Scientist: The target is alkylated DNA repair dioxygenase AlkB, or possibly one domain of it: MTERFVSRHDEPLTSNDLEICQRALDGILARLKVGKDTEEAQRAAAIIIELYRQGVHQDKQLVELAAVARGVGNPD

The starting nanobody is: QVQLVESGGGLVQPGGRLRLSCAASGFTSDYYVVQWYRQSPGTERELVAAIAVFYGLTDYGDSVKGRFTISRDNAKTTVYLEMNSLKPEDTATYYCSAARNGVEYWGRGTQVTVSS

Predicted structure:
């Protein structure tokens, strides 16, 4: 365990937080070749926001973890 | 030059509703974040709601969650704050702000008063 205590970010996300989440969403949608106005994009956005609240604050890590979470449960 | 213009404030009874608008101009794209803040005299400014305009990502302060909804129009030039089940403690000056690449812009504010 690399940290002694990890707490969820429950405070409202500020503009800086949302800018990071936006960059992560750009990255995952580009990787998946999915448009922004799709159900896939909405699901990816929800995953990214939750990962951000759990302490993942780097857009590259958000993209990688969201890709894993999205792909695990939803083969077409 | 970026400009933000709030409108829709007013006097309303407890339990009532209002819709605030924040009209944004001067941005070259819709890739920015809009926030609504409120402030009562003698208090610190409180973040009420935020929306990343391009994707429609939203978040809310705990005191308004479930009662307020932030949204944007289809052209993504106006951001709305729909306020339902209003309480006297929601009385404040409401400001919209926009942020892009760490630069913040602010409107002049609109007054919301909730009283009997």
């Amino acid at each position: 365990m690399t940290e002694r205590f990890v707490s969820r970010h429950d405070e409202p996300l500020t503009s800086n937080d949302l800018e990071i989440c936006q960059r992560a969403l750009d990255g995952i949608l580009a990787r998946l070749k999915v448009g922004k106005d799709t159900e896939e994009a909405q699901r990816a956005a929800a995953i990214i926001i939750e990962l951000y609240r759990q302490g993942v604050h780097q857009d590259k890590q958000l993209v990688e973890l969201a890709a894993v979470a999205r792909g695990v449960g939803n083969p077409d | 030059q970026v400009q933000l213009v709030e409108s829709g404030g007013g006097l309303v009874q407890p339990g009532g509703r209002l819709r605030l608008s924040c009209a944004a101009s001067g941005f070259t794209s819709d890739y920015y974040v809009v926030q609504w803040y409120r402030q009562s005299p003698g208090t610190e400014r409180e973040l009420v709601a935020a929306i990343a305009v391009f994707y429609g990502l939203t978040d809310y302060g705990d005191s308004v969650k479930g009662r307020f909804t932030i949204s944007r129009d289809n052209a993504k030039t106006t951001v709305y704050l729909e306020m339902n089940s209003l309480k006297p403690e929601d009385t404040a000056t409401y400001y919209c702000s926009a942020a892009r690449n760490g630069v913040e812009y602010w409107g002049r504010g609109t007054q919301v008063t909730v009283s009997s």

Where do they meet?

Colleague: Numbering each chain sequentially, the binder covers the target's P12–T14 loop and S15–L29 helix, and also reaches its K36, A45 and R53. All structures and binding outcomes here are computational estimates, not measurements.

Scientist: True or false: A99->L changes binding very little.

Colleague: False; predicted binding deteriorates sharply. A99, in the binder's CDR3, only grazes target S15 and E19, and with leucine no reliable complex emerges, perhaps because it lacks room. The starting design remains the parent sequence, the best so far, on which each round builds.

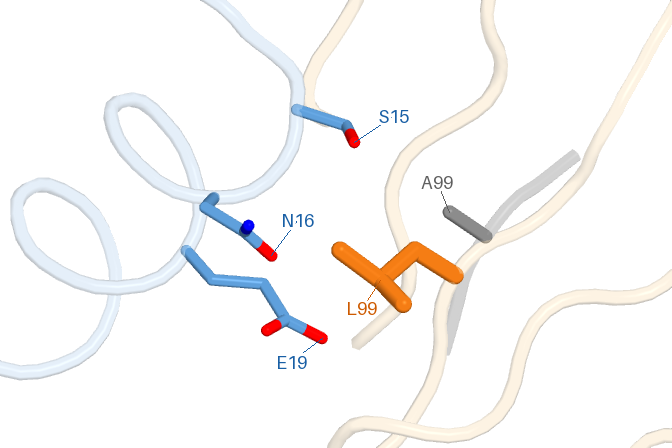
A99->L near target S15, N16 and E19, with the old side chain gray, the new orange and target residues blue. Only one of the repeated predictions is pictured each time, with dashes for its possible hydrogen bonds; the text counts only contacts that most of the models share.

Scientist: Briefly: Y31->R and binding?

Colleague: The prediction improves. In CDR1, tyrosine lies against target Q22 and D26, hydrogen-bonding to D26. Arginine makes a salt bridge to D26 and a backbone hydrogen bond to Q22, while binder D59 gains contact with target P12. Positive charge probably suits this acidic spot. R31 joins the parent sequence.

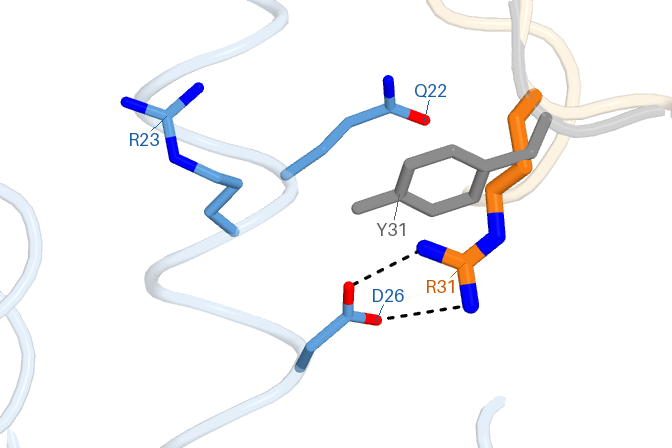
Y31->R beside target Q22, R23 and D26.

Scientist: Should I expect G56->S to boost binding?

Colleague: No, expect essentially no change. Neither residue at this CDR2 position touches the target consistently, and glycine stays.

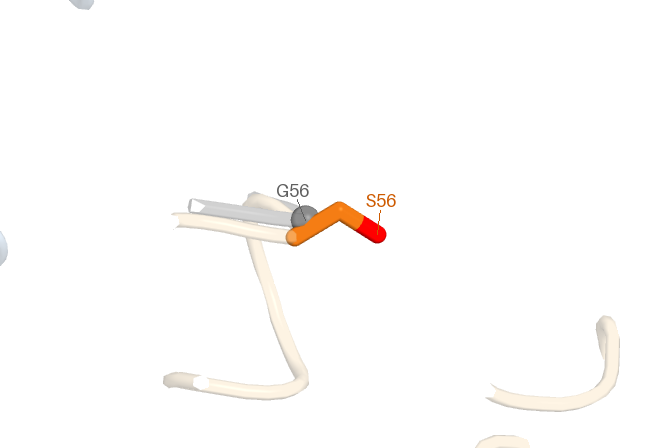
G56->S, with no target residue close enough to show.

Scientist: Should I prioritize G102->W + E104->L?

Colleague: No; predicted binding falls steeply. In CDR3, G102 brushes target E19 and E104 brushes target S15. With both mutated, the binder has no convincing placement. Hydrophobic bulk may disrupt the loop, but neither mutation can be blamed individually.

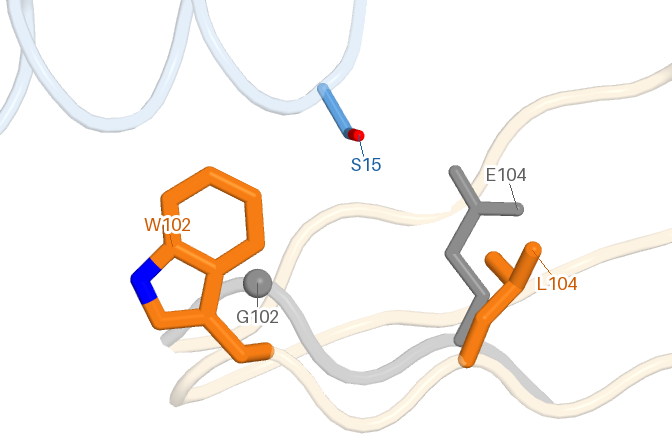
G102->W + E104->L overlaid on the parent's pose, near target S15.

Scientist: Hypothetically, would Y55->F + N101->L make binding worse or better?

Colleague: Worse, as modelled. In CDR2, phenylalanine preserves tyrosine's packing against target Q22, L25, D26, L29 and K36, but lacks the hydroxyl that hydrogen-bonds to D26. Leucine in CDR3 keeps the backbone hydrogen bond to target E19. The missing hydroxyl is a plausible cause, though N101->L could contribute.

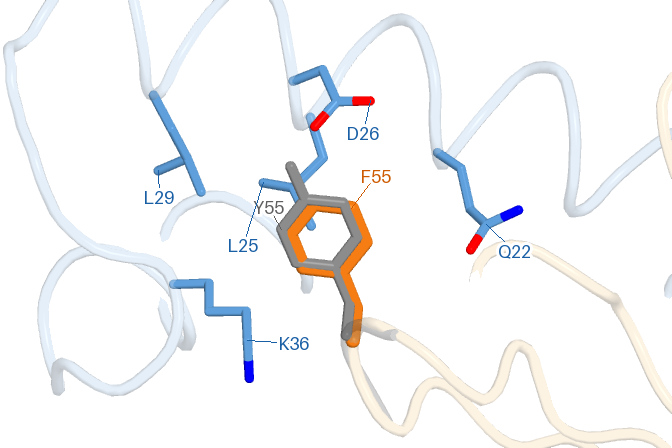
Y55->F among target Q22, L25, D26, L29 and K36.

Scientist: True or false: L57->I + D59->Y makes little difference.

Colleague: False; computed binding is far poorer, with no dependable arrangement of the complex. In the parent's CDR2, L57 touches target L25, while D59 hydrogen-bonds to target L13's backbone and pairs with target R53. Tyrosine's bulk and lack of charge could spoil that, as could isoleucine's different branching.

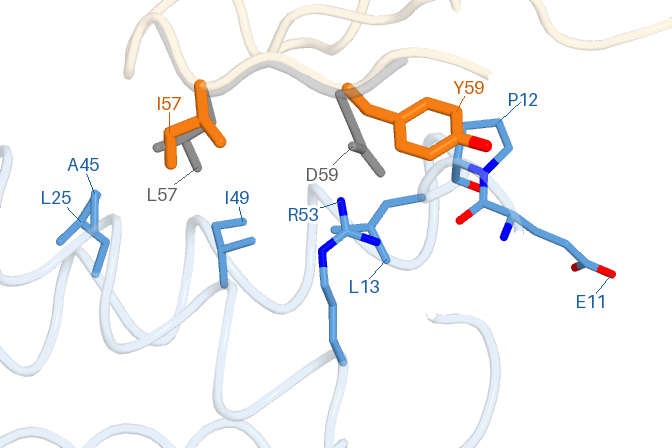
L57->I + D59->Y overlaid on the parent's pose, near target L13, L25 and R53.

Scientist: Briefly: F54->E + Y55->Q?

Colleague: It greatly impairs predicted binding, leaving the binder's placement uncertain. Both CDR2 rings ordinarily touch target K36, and Y55 also covers target L25 and L29. Flexible polar side chains probably cannot replace that packing, even with a negative charge available for the lysine.

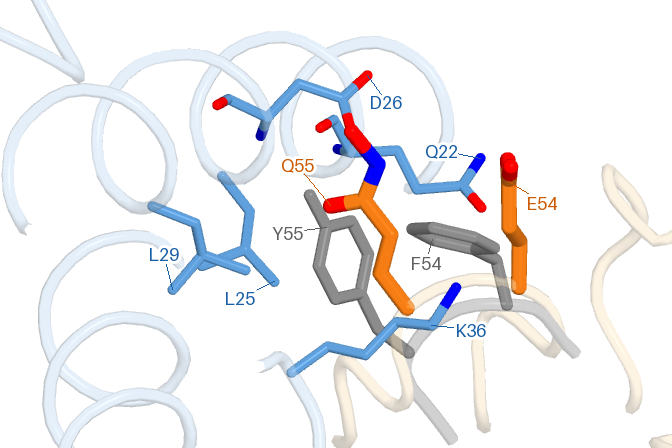
F54->E + Y55->Q near target L25, D26, L29 and K36.

Scientist: Should I expect a boost from R100->Q?

Colleague: No, expect a decline. R100 in CDR3 only skims target E19, but glutamine has no lasting contact, and binder N101 loses its backbone hydrogen bond to E19. Arginine may help position the loop.

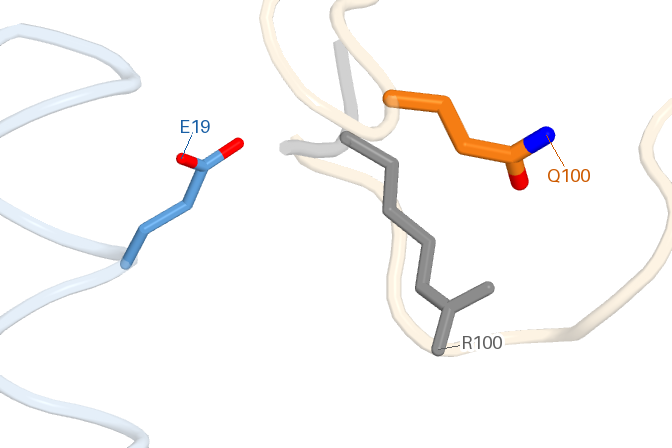
R100->Q near target E19.

Scientist: Should I prioritize R100->K?

Colleague: No; predicted binding falls. Lysine keeps the charge yet loses the same contacts with target E19, suggesting that arginine's reach or guanidinium group matters.

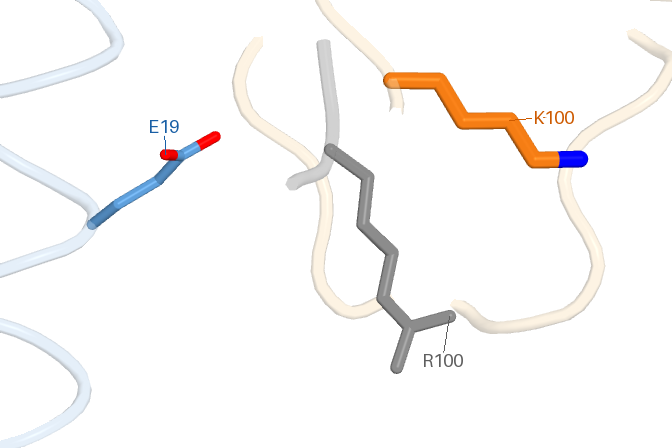
R100->K near target E19.

Scientist: Would A52->Y + D59->H make binding worse or better?

Colleague: Worse in the prediction, and the binder shifts. In CDR2, A52 touches only target Q22; tyrosine adds target C21, L25, A45 and I49, hydrogen-bonding to A45's backbone. Histidine trades aspartate's links to target P12, L13 and R53 for A46's backbone and I49. Binder Q35 picks up target P12 and L13, but binder R31, V33 and L47 lose contacts with target Q22, S15 and P12, respectively. The new packing apparently cannot repay those losses.

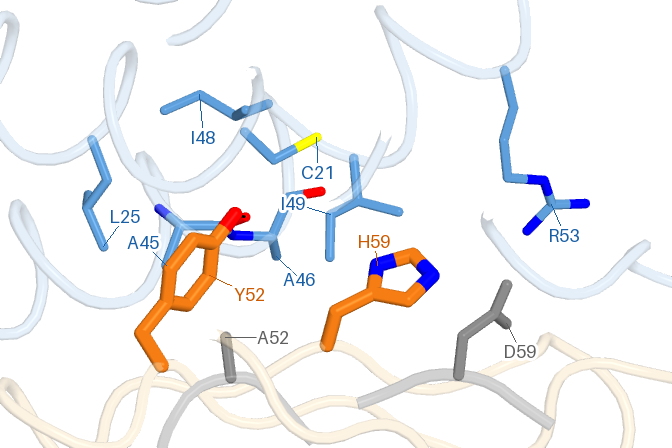
A52->Y + D59->H near target C21, L25, A45, A46, I49 and R53.

Scientist: True or false: V33->I + D59->T changes binding very little.

Colleague: False; predicted binding improves, and both enter the parent sequence. In CDR1, the larger isoleucine keeps valine's contacts with target S15 and L18 and reaches E19. Threonine still holds target P12 and L13, with a hydrogen bond to R53 replacing the salt bridge. Binder A52 loses contact with target Q22. Fuller packing on the helix may explain the gain, but this round cannot separate the mutations.

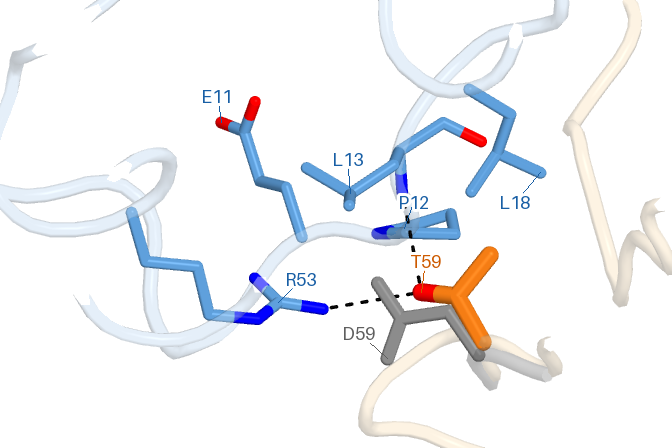
D59->T beside target P12, L13 and R53.

Scientist: Briefly: Y55->L and binding?

Colleague: A large predicted loss, with no trustworthy bound structure. Leucine cannot make tyrosine's hydrogen bond to target D26, and probably covers the surrounding surface less well than a broad ring.

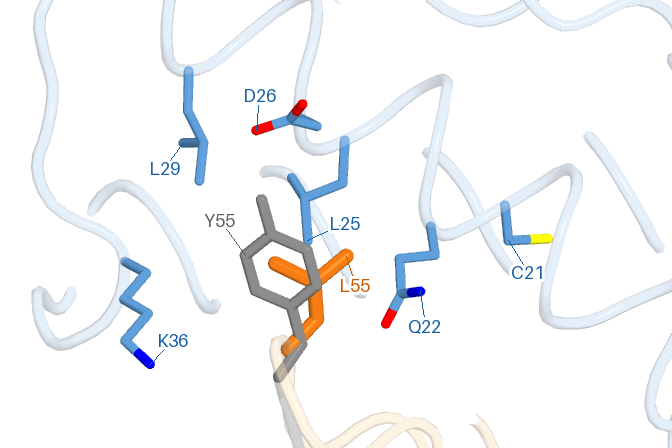
Y55->L among target Q22, L25, D26, L29 and K36.

Scientist: Should I expect G56->S to boost this newer parent sequence?

Colleague: No, expect about the same binding. Again neither residue steadily engages the target, so glycine remains.

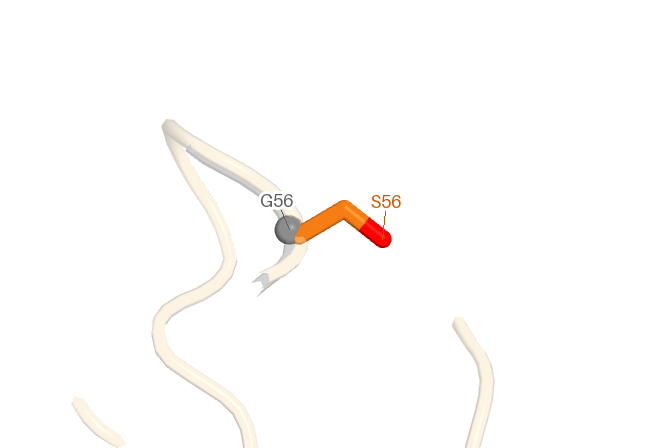
G56->S, with no target residue within drawing range.

Scientist: Should I prioritize S29->T + T59->D?

Colleague: No particular reason; predicted binding hardly moves, and neither is kept. CDR1 position 29 has no persistent contact either way. Aspartate restores the salt bridge to target R53 and retains the hydrogen bond to target L13's backbone, so it and threonine may serve similarly.

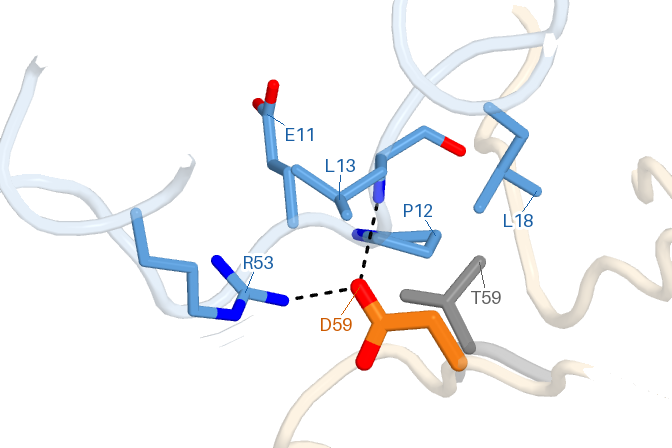
T59->D beside target P12, L13 and R53.

Scientist: Hypothetically, would Q35->S + T59->D be worse or better?

Colleague: Better, by prediction, and both join the parent sequence. Q35 in CDR1 touches target S15 and hydrogen-bonds to its backbone; serine gives that up. Aspartate regains the salt bridge to target R53 and holds L13, though not P12. Since the previous round includes T59->D without a gain, the smaller serine may be helping the binder settle, but the contacts alone don't explain it.

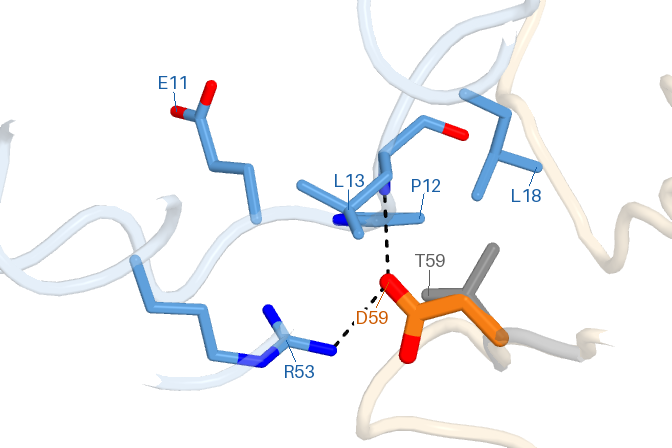
T59->D beside target P12, L13 and R53.

Scientist: True or false: S35->G changes binding very little.

Colleague: False; computed binding deteriorates. Neither residue keeps a target contact, and binder R31 even gains packing against target Q22, so the contacts offer no explanation. Glycine's flexibility might loosen the binder locally.

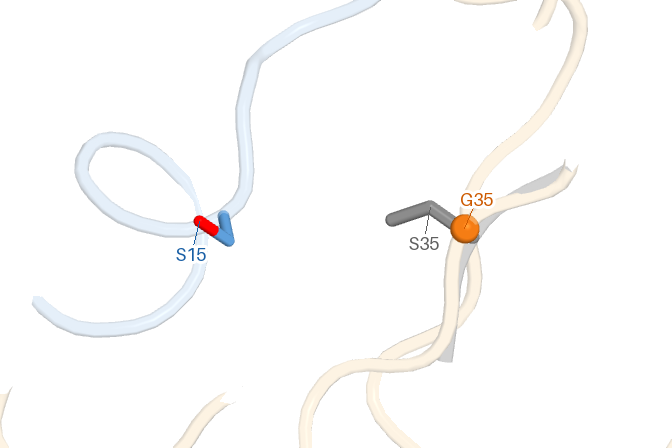
S35->G near target S15.

Scientist: Briefly: R31->K + Y55->L?

Colleague: It severely impairs predicted binding. Lysine preserves arginine's bonds to target Q22 and D26. Leucine loses contact with target L29 and the hydrogen bond to D26, although binder A52 and L57 gain contacts with target Q22 and C21. Y55->L is the likelier cause, given its effect alone.

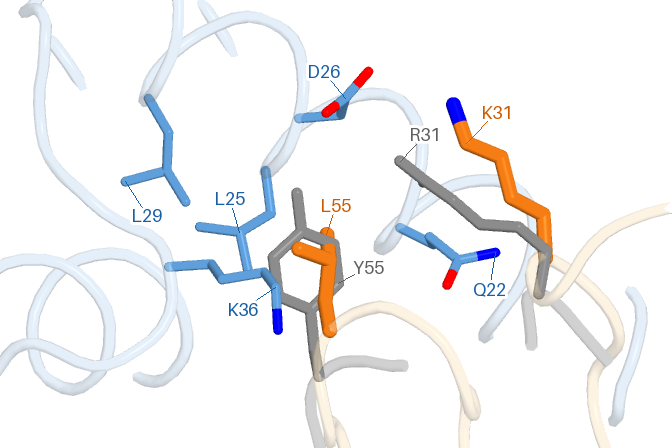
R31->K + Y55->L near target Q22, L25, D26, L29 and K36.

Scientist: Which design comes out best overall?

Colleague: The one carrying Y31->R + V33->I + Q35->S, with position 59 back to aspartate. It is predicted to bind far better than the start: QVQLVESGGGLVQPGGRLRLSCAASGFTSDRYIVSWYRQSPGTERELVAAIAVFYGLTDYGDSVKGRFTISRDNAKTTVYLEMNSLKPEDTATYYCSAARNGVEYWGRGTQVTVSS

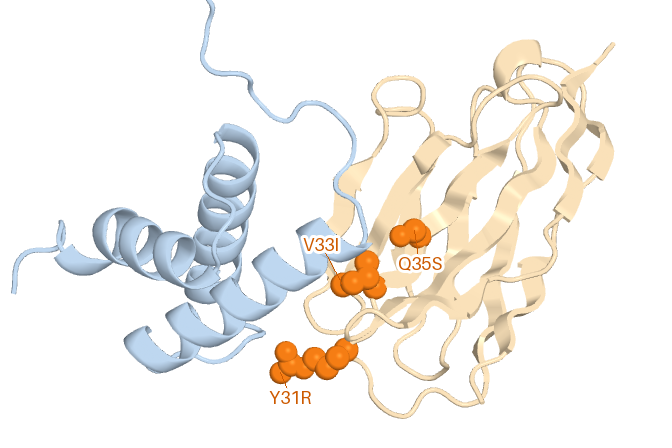
The final complex, with the target pale blue, the binder pale orange and side chains that differ from the start as orange spheres.

Scientist: So what does this target want from a binder?

Colleague: Along the target helix, the predictions favor two partners for its D26: a positive arginine at binder position 31 and a tyrosine at 55, offering both ring and hydroxyl. Binder I33, F54 and L57 supply hydrophobic packing around them. At the target loop, framework L47 rests against P12 and T14, while a short polar residue at binder 59, aspartate or threonine, links target L13's backbone and R53. The predictions also favor serine at binder 35, alongside D59, and arginine at 100, which seems to support N101's backbone bond to target E19.

They disfavor leucine at binder 55 or 99, glycine at 35, and even lysine at 100. Bulky replacements at 52, 59 and 102 also look risky, though that evidence comes only from paired mutations.